Researcher: The surface this minibinder covers is a stretch of strands and neighbouring loops, mixing aromatic and charged side chains, on a ribosomal-protein-alanine acetyltransferase from Shuttleworthia.

The target sequence is: MCRGEEIPDREIKGFGQKKGMGRVRLAAESDLDQMAAIEAVSIPDGWSRKAFSDALKNDQALLMVLTQGEASGDLVPAKERSSGDFPAGQEETVLAYLLCYFAADEGEIVSIACHPDARRQGCATELLTEFEKKARDLGLRGIFLEVRKSNVPAICLYERNGFASVGLRPRFYRHPVEDALLLRLDLPEEKEKPC

The 85-residue starting binder is: MEEVFDFLGKRYTDPGVRALLEFLLERYEKNGDKDEEFLRQLARFFIRLGRLIDKGADLSEALDKKFENFDDLDEFFSEKEREIN

Here is the predicted structure of the unmutated complex.
Amino acid sequence: MCRGEEIPDREIKGFGQKKGMGRVRLAAESDLDQMAAIEAVSIPDGWSRKAFSDALKNDQALLMVLTQGEASGDLVPAKERSSGDFPAGQEETVLAYLLCYFAADEGEIVSIACHPDARRQGCATELLTEFEKKARDLGLRGIFLEVRKSNVPAICLYERNGFASVGLRPRFYRHPVEDALLLRLDLPEEKEKPC
Amino acid sequence: MEEVFDFLGKRYTDPGVRALLEFLLERYEKNGDKDEEFLRQLARFFIRLGRLIDKGADLSEALDKKFENFDDLDEFFSEKEREIN
Repeated sequence: MCRGEEIPDREIKGFGQKKGMGRVRLAAESDLDQMAAIEAVSIPDGWSRKAFSDALKNDQALLMVLTQGEASGDLVPAKERSSGDFPAGQEETVLAYLLCYFAADEGEIVSIACHPDARRQGCATELLTEFEKKARDLGLRGIFLEVRKSNVPAICLYERNGFASVGLRPRFYRHPVEDALLLRLDLPEEKEKPC
Repeated sequence: MEEVFDFLGKRYTDPGVRALLEFLLERYEKNGDKDEEFLRQLARFFIRLGRLIDKGADLSEALDKKFENFDDLDEFFSEKEREIN
């Protein structure tokens, strides 16, 4: 079982070489084409571009991206517009994204995926770390997700990020049919004991 | 929680969605002990409903269902979720 000893890939620890290699932020309309492309190659019956667009307009949804290509020293327009293979209208490459729906103080990650070329670089961990900060800012006290029971690497990743198994959803997935594990991350207030 | 009811109620006029929202509101109002576990269960149903709507599930069958408890609703949502996953 995955118990903190097995790391499916190295997180940002192996990263360390370059400043400004990636950043996490809220998604914008300009990100949707890249997100849909990643979803399509990652999940056969995944979220459409339209569904991501609707999520941007949903006050009860949080859509975050990890992007690359941001020059260091932001707010320097000439540098931003001149670097390398980024056209003037496309300054960042989406490496990963996360979609969470929430209500009251509960949330659920309903999609999380990484660009195939960015896998095994700690993208998911970096995204989850920043997501957790945002979730706390929104007042969320718990986050759920479903994962294929057979997806041991993903389960290990989630467990290392504080998720624990709390249930099972029979035949939740299709193509092939498979149970899902239900995982939960507790986000308690870090204050003194509540009354 | 009232904010979630208001947001979804203004956003959706589909009769099936409204039937589900009305059931959830009725359960909220009738439950005298709104402890944390009850509120978490309720919140999770709102999240699942939003996901079903955004994934384009057909919820019109809710009009023909009689939901008496959260187990009935869970079975209906689970069936619809399996259709879109």

Modeller: The binder's helix 3 lies across those strands, with helices 1 and 5 reaching the loops. All structures and outcomes here come from computational prediction, with no assay behind them. Each step is compared with the reference, the best design so far.

Researcher: Is the interaction likely to be reinforced by Arg40→Lys?

Modeller: No, it is predicted to stay as is, so the reference stands. In helix 3, lysine still rests against the target's Glu106 but loses arginine's salt bridge to it, while binder Lys55 gains a hydrogen bond to the target's Gly46 backbone. That bridge seems dispensable.

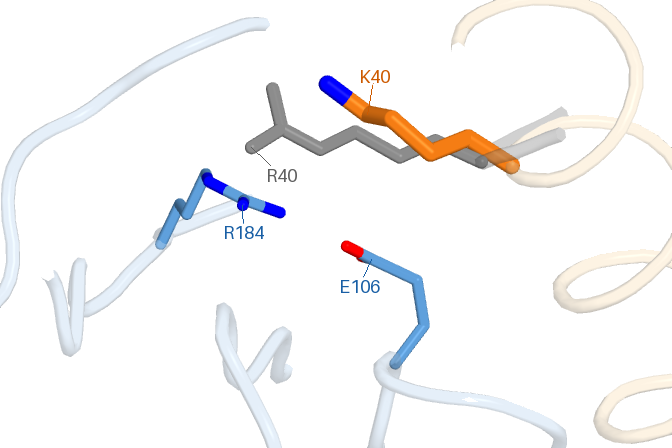
Arg40→Lys, with the old side chain gray, the new one orange, and target residues Glu106 and Arg184 blue. Dashes in these pictures mark polar contacts in a single prediction; the text counts only contacts that most of the models share.

Researcher: In which direction does Arg40→Asn/Ala43→Val push binding?

Modeller: Sharply downward, in the prediction. Both original residues touch the target's Glu106, and Ala43 also meets its Ala103. Valine might crowd that spot, but the variant cannot be placed reliably, and neither edit can be blamed alone.

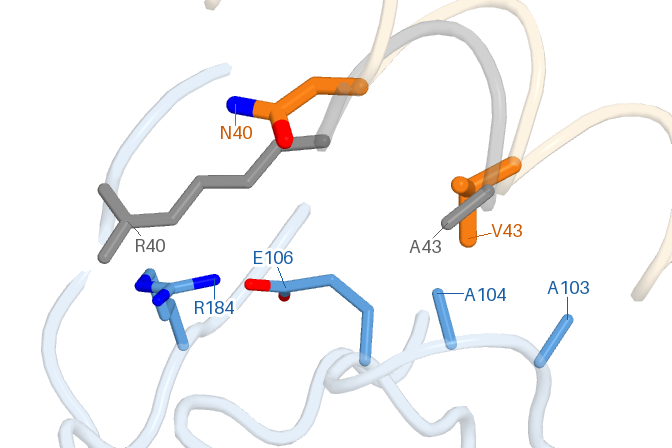
Arg40→Asn/Ala43→Val beside target Ala103, Ala104, Glu106 and Arg184.

Researcher: Does Arg48→His/Glu81→Asp hurt binding?

Modeller: Yes, predicted binding suffers badly. In the reference, the target's Arg169 lies near binder Arg48 and forms a salt bridge with Glu81 in helix 5. A shorter aspartate might not reach, but with two edits and no trustworthy pose, the cause stays open.

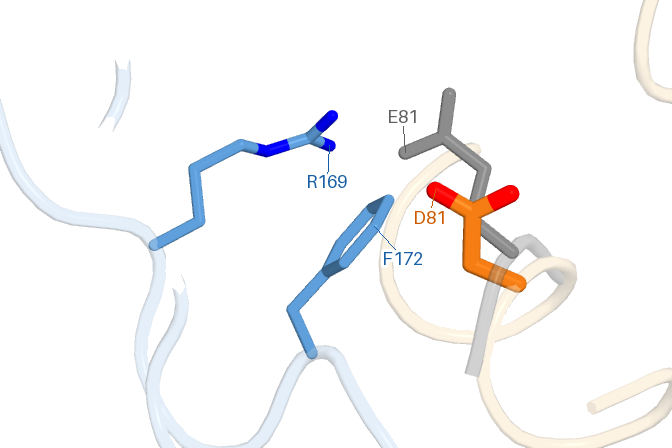
Glu81→Asp, with the variant laid onto the earlier pose, beside target Arg169 and Phe172.

Researcher: Would you expect Arg51→Lys to help the binder engage?

Modeller: Yes, it is expected to help, and it becomes the reference. Arginine in helix 3 lies against the target's Trp47, Tyr101 and Val110. Lysine gives up Trp47 but forms salt bridges with target Glu108 and Glu146, despite Arg169 nearby. The shorter side chain apparently puts its charge where both acids can use it.

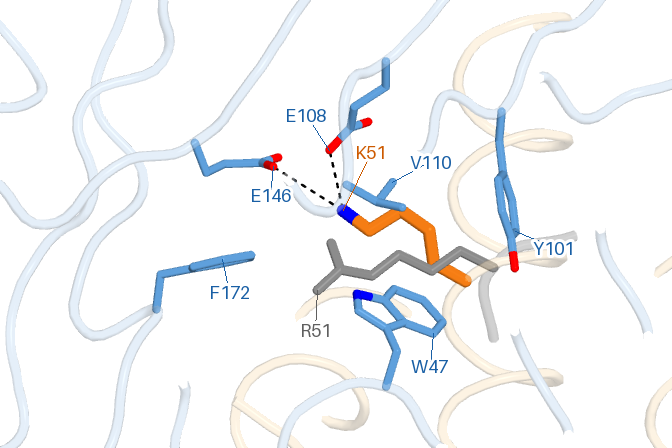
Arg51→Lys among target Trp47, Tyr101, Glu108, Val110 and Glu146.

Researcher: Is Arg44→Lys likely to reinforce the interaction?

Modeller: No, it is predicted to undermine it. Both side chains reach from helix 3 to the target's Phe144, but only arginine bridges to its Glu108. Losing that polar link probably accounts for the cost.

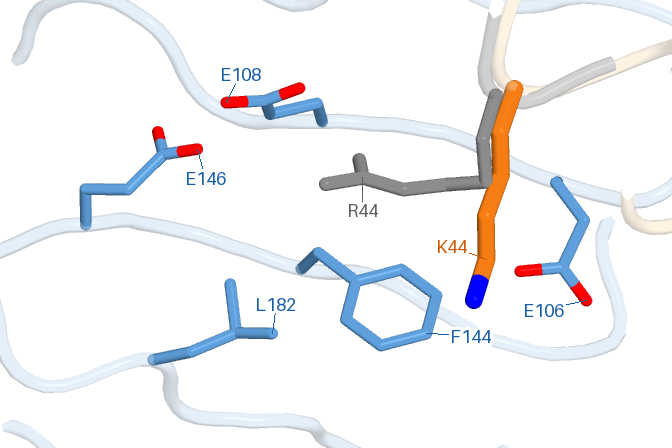
Arg44→Lys near target Glu106, Glu108 and Phe144.

Researcher: Which way does Asn85→Glu push binding?

Modeller: Downward, as modelled. The binder's terminal asparagine nestles against target Phe172 and Tyr173, its backbone hydrogen-bonded to Arg174. Glutamate keeps only Phe172. Helix 5 gains hydrogen bonds elsewhere, but they seem not to repay this, and binder Lys51 also loses some packing.

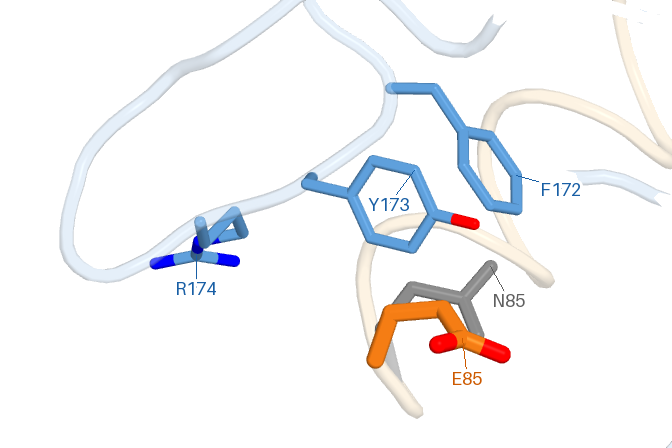
Asn85→Glu beside target Phe172, Tyr173 and Arg174.

Researcher: Does Phe7→Tyr/Arg44→His hurt binding?

Modeller: No, it is predicted to help, and both edits enter the reference. In helix 1, tyrosine keeps phenylalanine's contacts with target Asn58, Asp59 and Gln60, adding hydrogen bonds to Asn58 and the Lys57 backbone. Histidine stays against target Phe144 and trades the Glu108 bridge for a hydrogen bond to Glu106. Either edit could supply the gain.

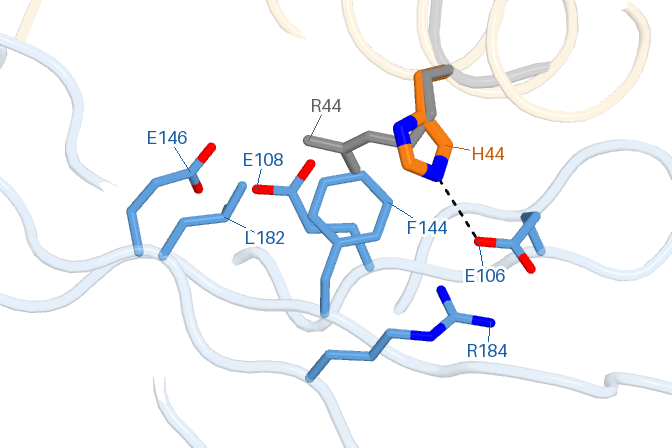
Arg44→His near target Glu106, Glu108 and Phe144.

Researcher: Would you expect Lys51→Arg to help in this setting?

Modeller: No, it is expected to hinder engagement. Arginine touches the target's Trp47 and Val110 but forfeits the bridges to Glu108 and Glu146. This supports the idea that placement of the charge matters here.

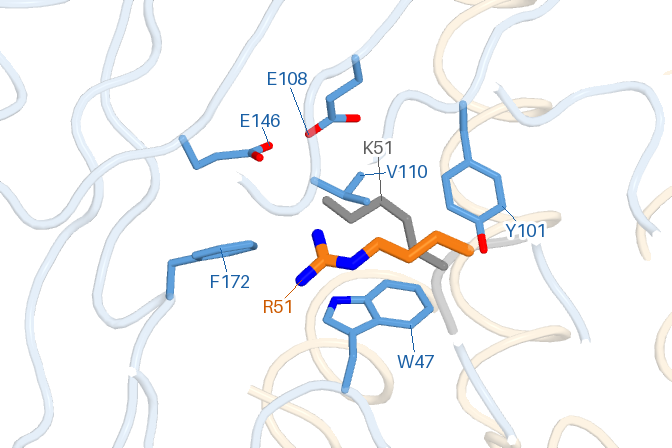
Lys51→Arg among target Trp47, Glu108, Val110 and Glu146.

Researcher: Is the interaction likely to be reinforced by Asp54→Gly?

Modeller: Yes, the prediction has it reinforced, and glycine is carried forward. The helix 3 aspartate contacts target Trp47 and hydrogen-bonds to Tyr101, but sits near the target's own Asp54. Glycine only grazes those rings, so relief from charge repulsion may outweigh the lost contacts.

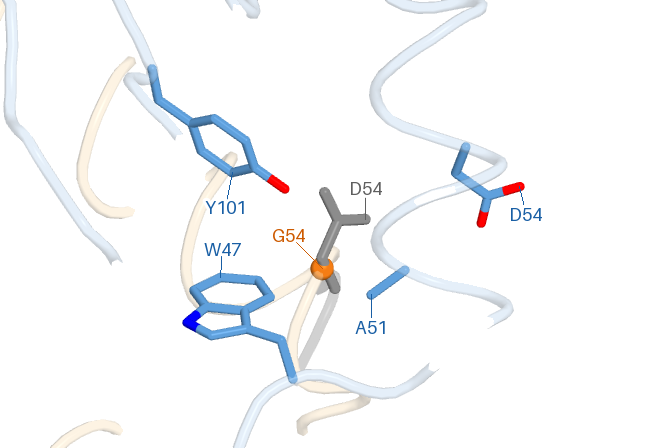
Binder Asp54→Gly beside target Trp47, Ala51, Asp54 and Tyr101.

Researcher: In which direction does His44→Trp/Lys51→Asn/Glu81→Gln/Asn85→Phe push binding?

Modeller: Steeply downward, by prediction. The edits remove side chains that pair with the target's Glu106, Glu108, Glu146 and Arg169, and alter the terminus beside its Phe172. No dependable pose emerges, so the new contacts and each edit's share are unknown.

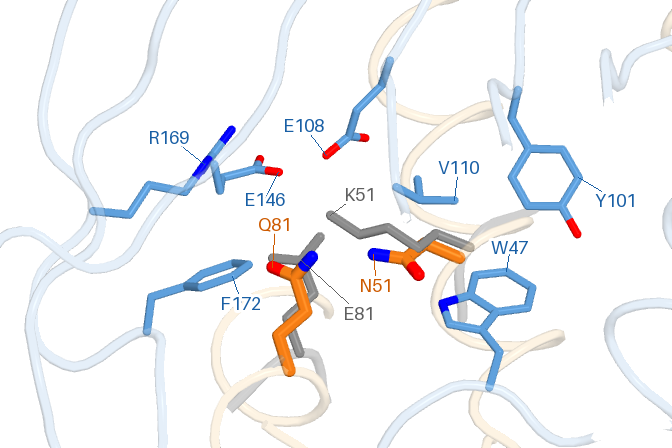
Lys51→Asn/Glu81→Gln with target Glu108, Glu146, Arg169 and Phe172.

Researcher: Does Gly50→Gln hurt binding?

Modeller: No, it helps modelled binding and joins the reference. Glycine in helix 3 hardly reaches the target's Tyr101, whereas glutamine lies against that ring and hydrogen-bonds to target Asn58. It appears to fill unused space while offering a suitable polar tip.

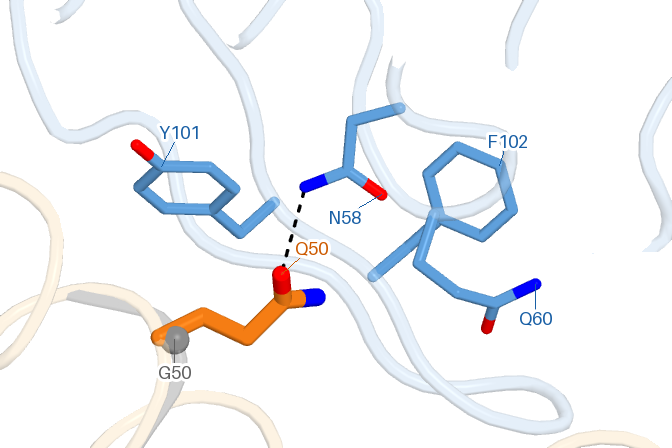
Gly50→Gln beside target Asn58, Gln60, Tyr101 and Phe102.

Researcher: Would you expect Glu83→Asp to help engagement?

Modeller: No, predicted engagement seems unaffected, so glutamate stays. Its backbone, in helix 5, hydrogen-bonds to the target's Arg174, which aspartate merely brushes. Neighbouring binder residues lose some packing too, apparently at little cost.

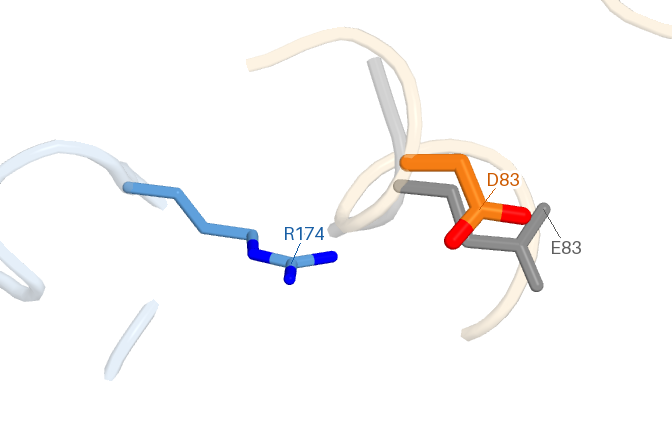
Glu83→Asp beside target Arg174.

Researcher: Is Phe77→Val likely to reinforce the interaction?

Modeller: No, the computed interaction is left much as it is, and the reference holds. Neither side chain at this helix 5 position makes lasting contact with the target.

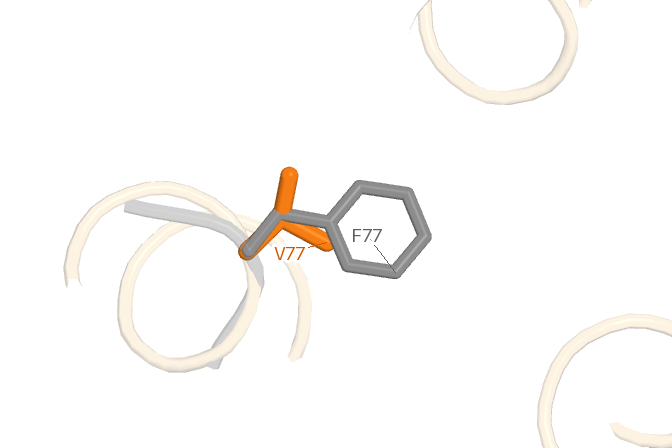
Phe77→Val, with no target residue close enough to draw.

Researcher: Which way does Arg11→Phe push binding?

Modeller: Nowhere; predicted binding stays put, as does the reference. Arginine in helix 1 touches target Asn58 and hydrogen-bonds to the backbone of target Asp54 and Lys57, while phenylalanine has no steady partner. Binder Tyr7 also loses its bonds to the target backbone. New contacts may compensate: binder Val4 meets target Gln60, and binder Gln50 bonds to the target's Phe102 backbone.

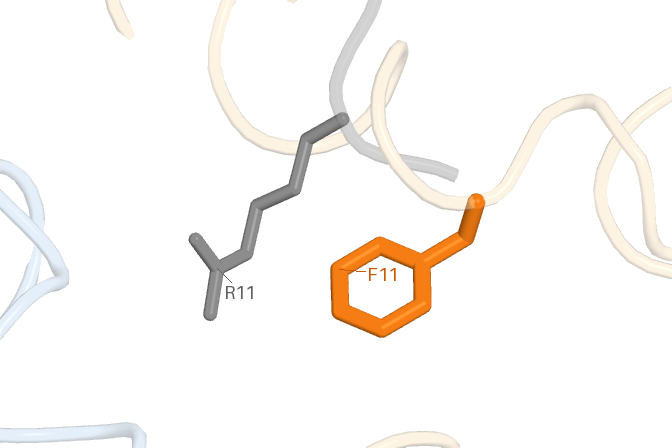
Arg11→Phe, with the old binder laid onto the new pose and no target residue close enough to draw.

Researcher: Does Arg11→Phe/Thr13→Ser/Phe46→Leu/Gly54→Ala hurt binding?

Modeller: No, the set is predicted to help, and all four edits are kept. Alanine settles against the target's Trp47 and Tyr101, plausibly restoring contact without aspartate's charge. Leucine in helix 3 touches target Ala103 less than phenylalanine does, though binder Ile47 now meets it. Position 11 again loses its contacts, and loop position 13 has no steady ones either way. Alanine is a tempting explanation, but no variant isolates it.

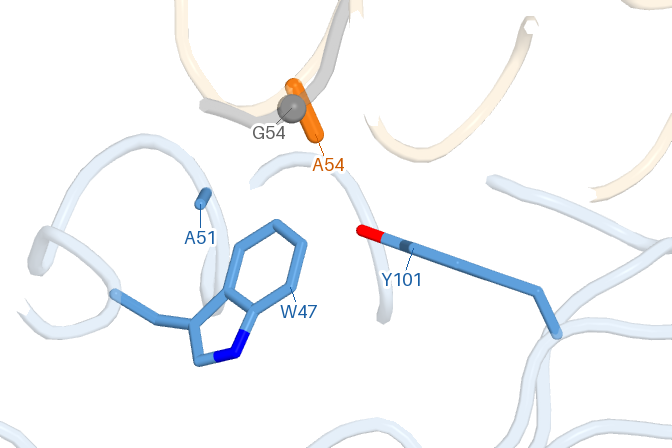
Gly54→Ala beside target Trp47, Ala51 and Tyr101.

Researcher: Would you expect His44→Asp to help engagement?

Modeller: No, it is expected to hinder it, so histidine stays. Aspartate gains a salt bridge to the target's Arg169, but abandons Glu106 and Phe144 and brings negative charge near Glu108. The new bridge seems a poor trade.

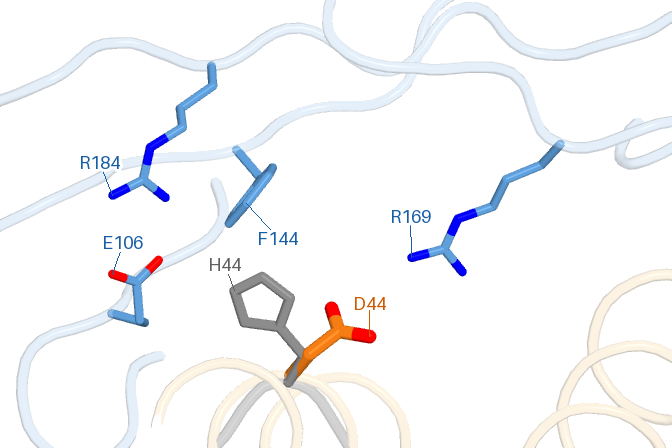
His44→Asp among target Glu106, Phe144, Arg169 and Arg184.

Researcher: Which design comes out best overall?

Modeller: The reference made by Arg11→Phe/Thr13→Ser/Phe46→Leu/Gly54→Ala, which also carries Tyr7, His44, Gln50 and Lys51. Its predicted binding is far better than the start's, and its interface is modelled with confidence.

Its sequence is: MEEVFDYLGKFYSDPGVRALLEFLLERYEKNGDKDEEFLRQLAHFLIRLQKLIAKGADLSEALDKKFENFDDLDEFFSEKEREIN

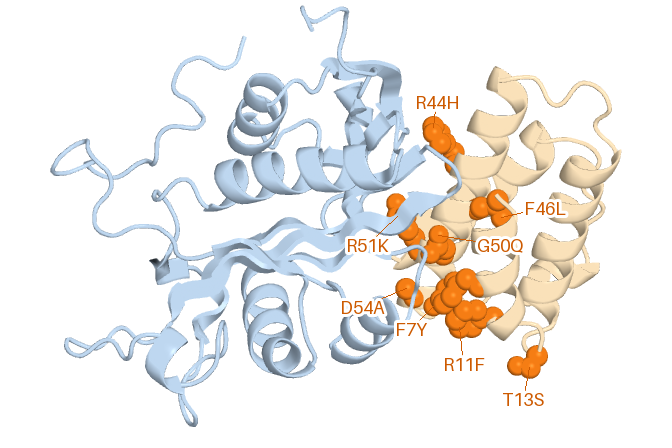
The final complex, with the target pale blue, the binder pale orange, and side chains that differ from the start as orange spheres.

Researcher: What does this target want from a binder?

Modeller: The predictions favor an interface built on helix 3. There, hydrophobic Ile47, never itself varied, lies across the target's strands, and position 51 prefers lysine to arginine for pairing with target Glu108 and Glu146. Position 44 does best touching target Phe144 while bonding to a nearby glutamate, as histidine and arginine can. Near the target's Tyr101, glutamine suits position 50, and a small, uncharged residue suits 54.

At the edges, the favored design holds binder Tyr7 against target Asn58, binder Glu81 against target Arg169, and binder Asn85 along the target loop from Phe172 to Arg174. Positions 11, 77 and 83 tolerate the substitutions tried. The predictions argue against lysine at 44 and acids at 44, 54 or 85. The largest predicted losses all come from combined edits that replace a salt-bridging residue along with other interface residues, so such changes are best examined singly.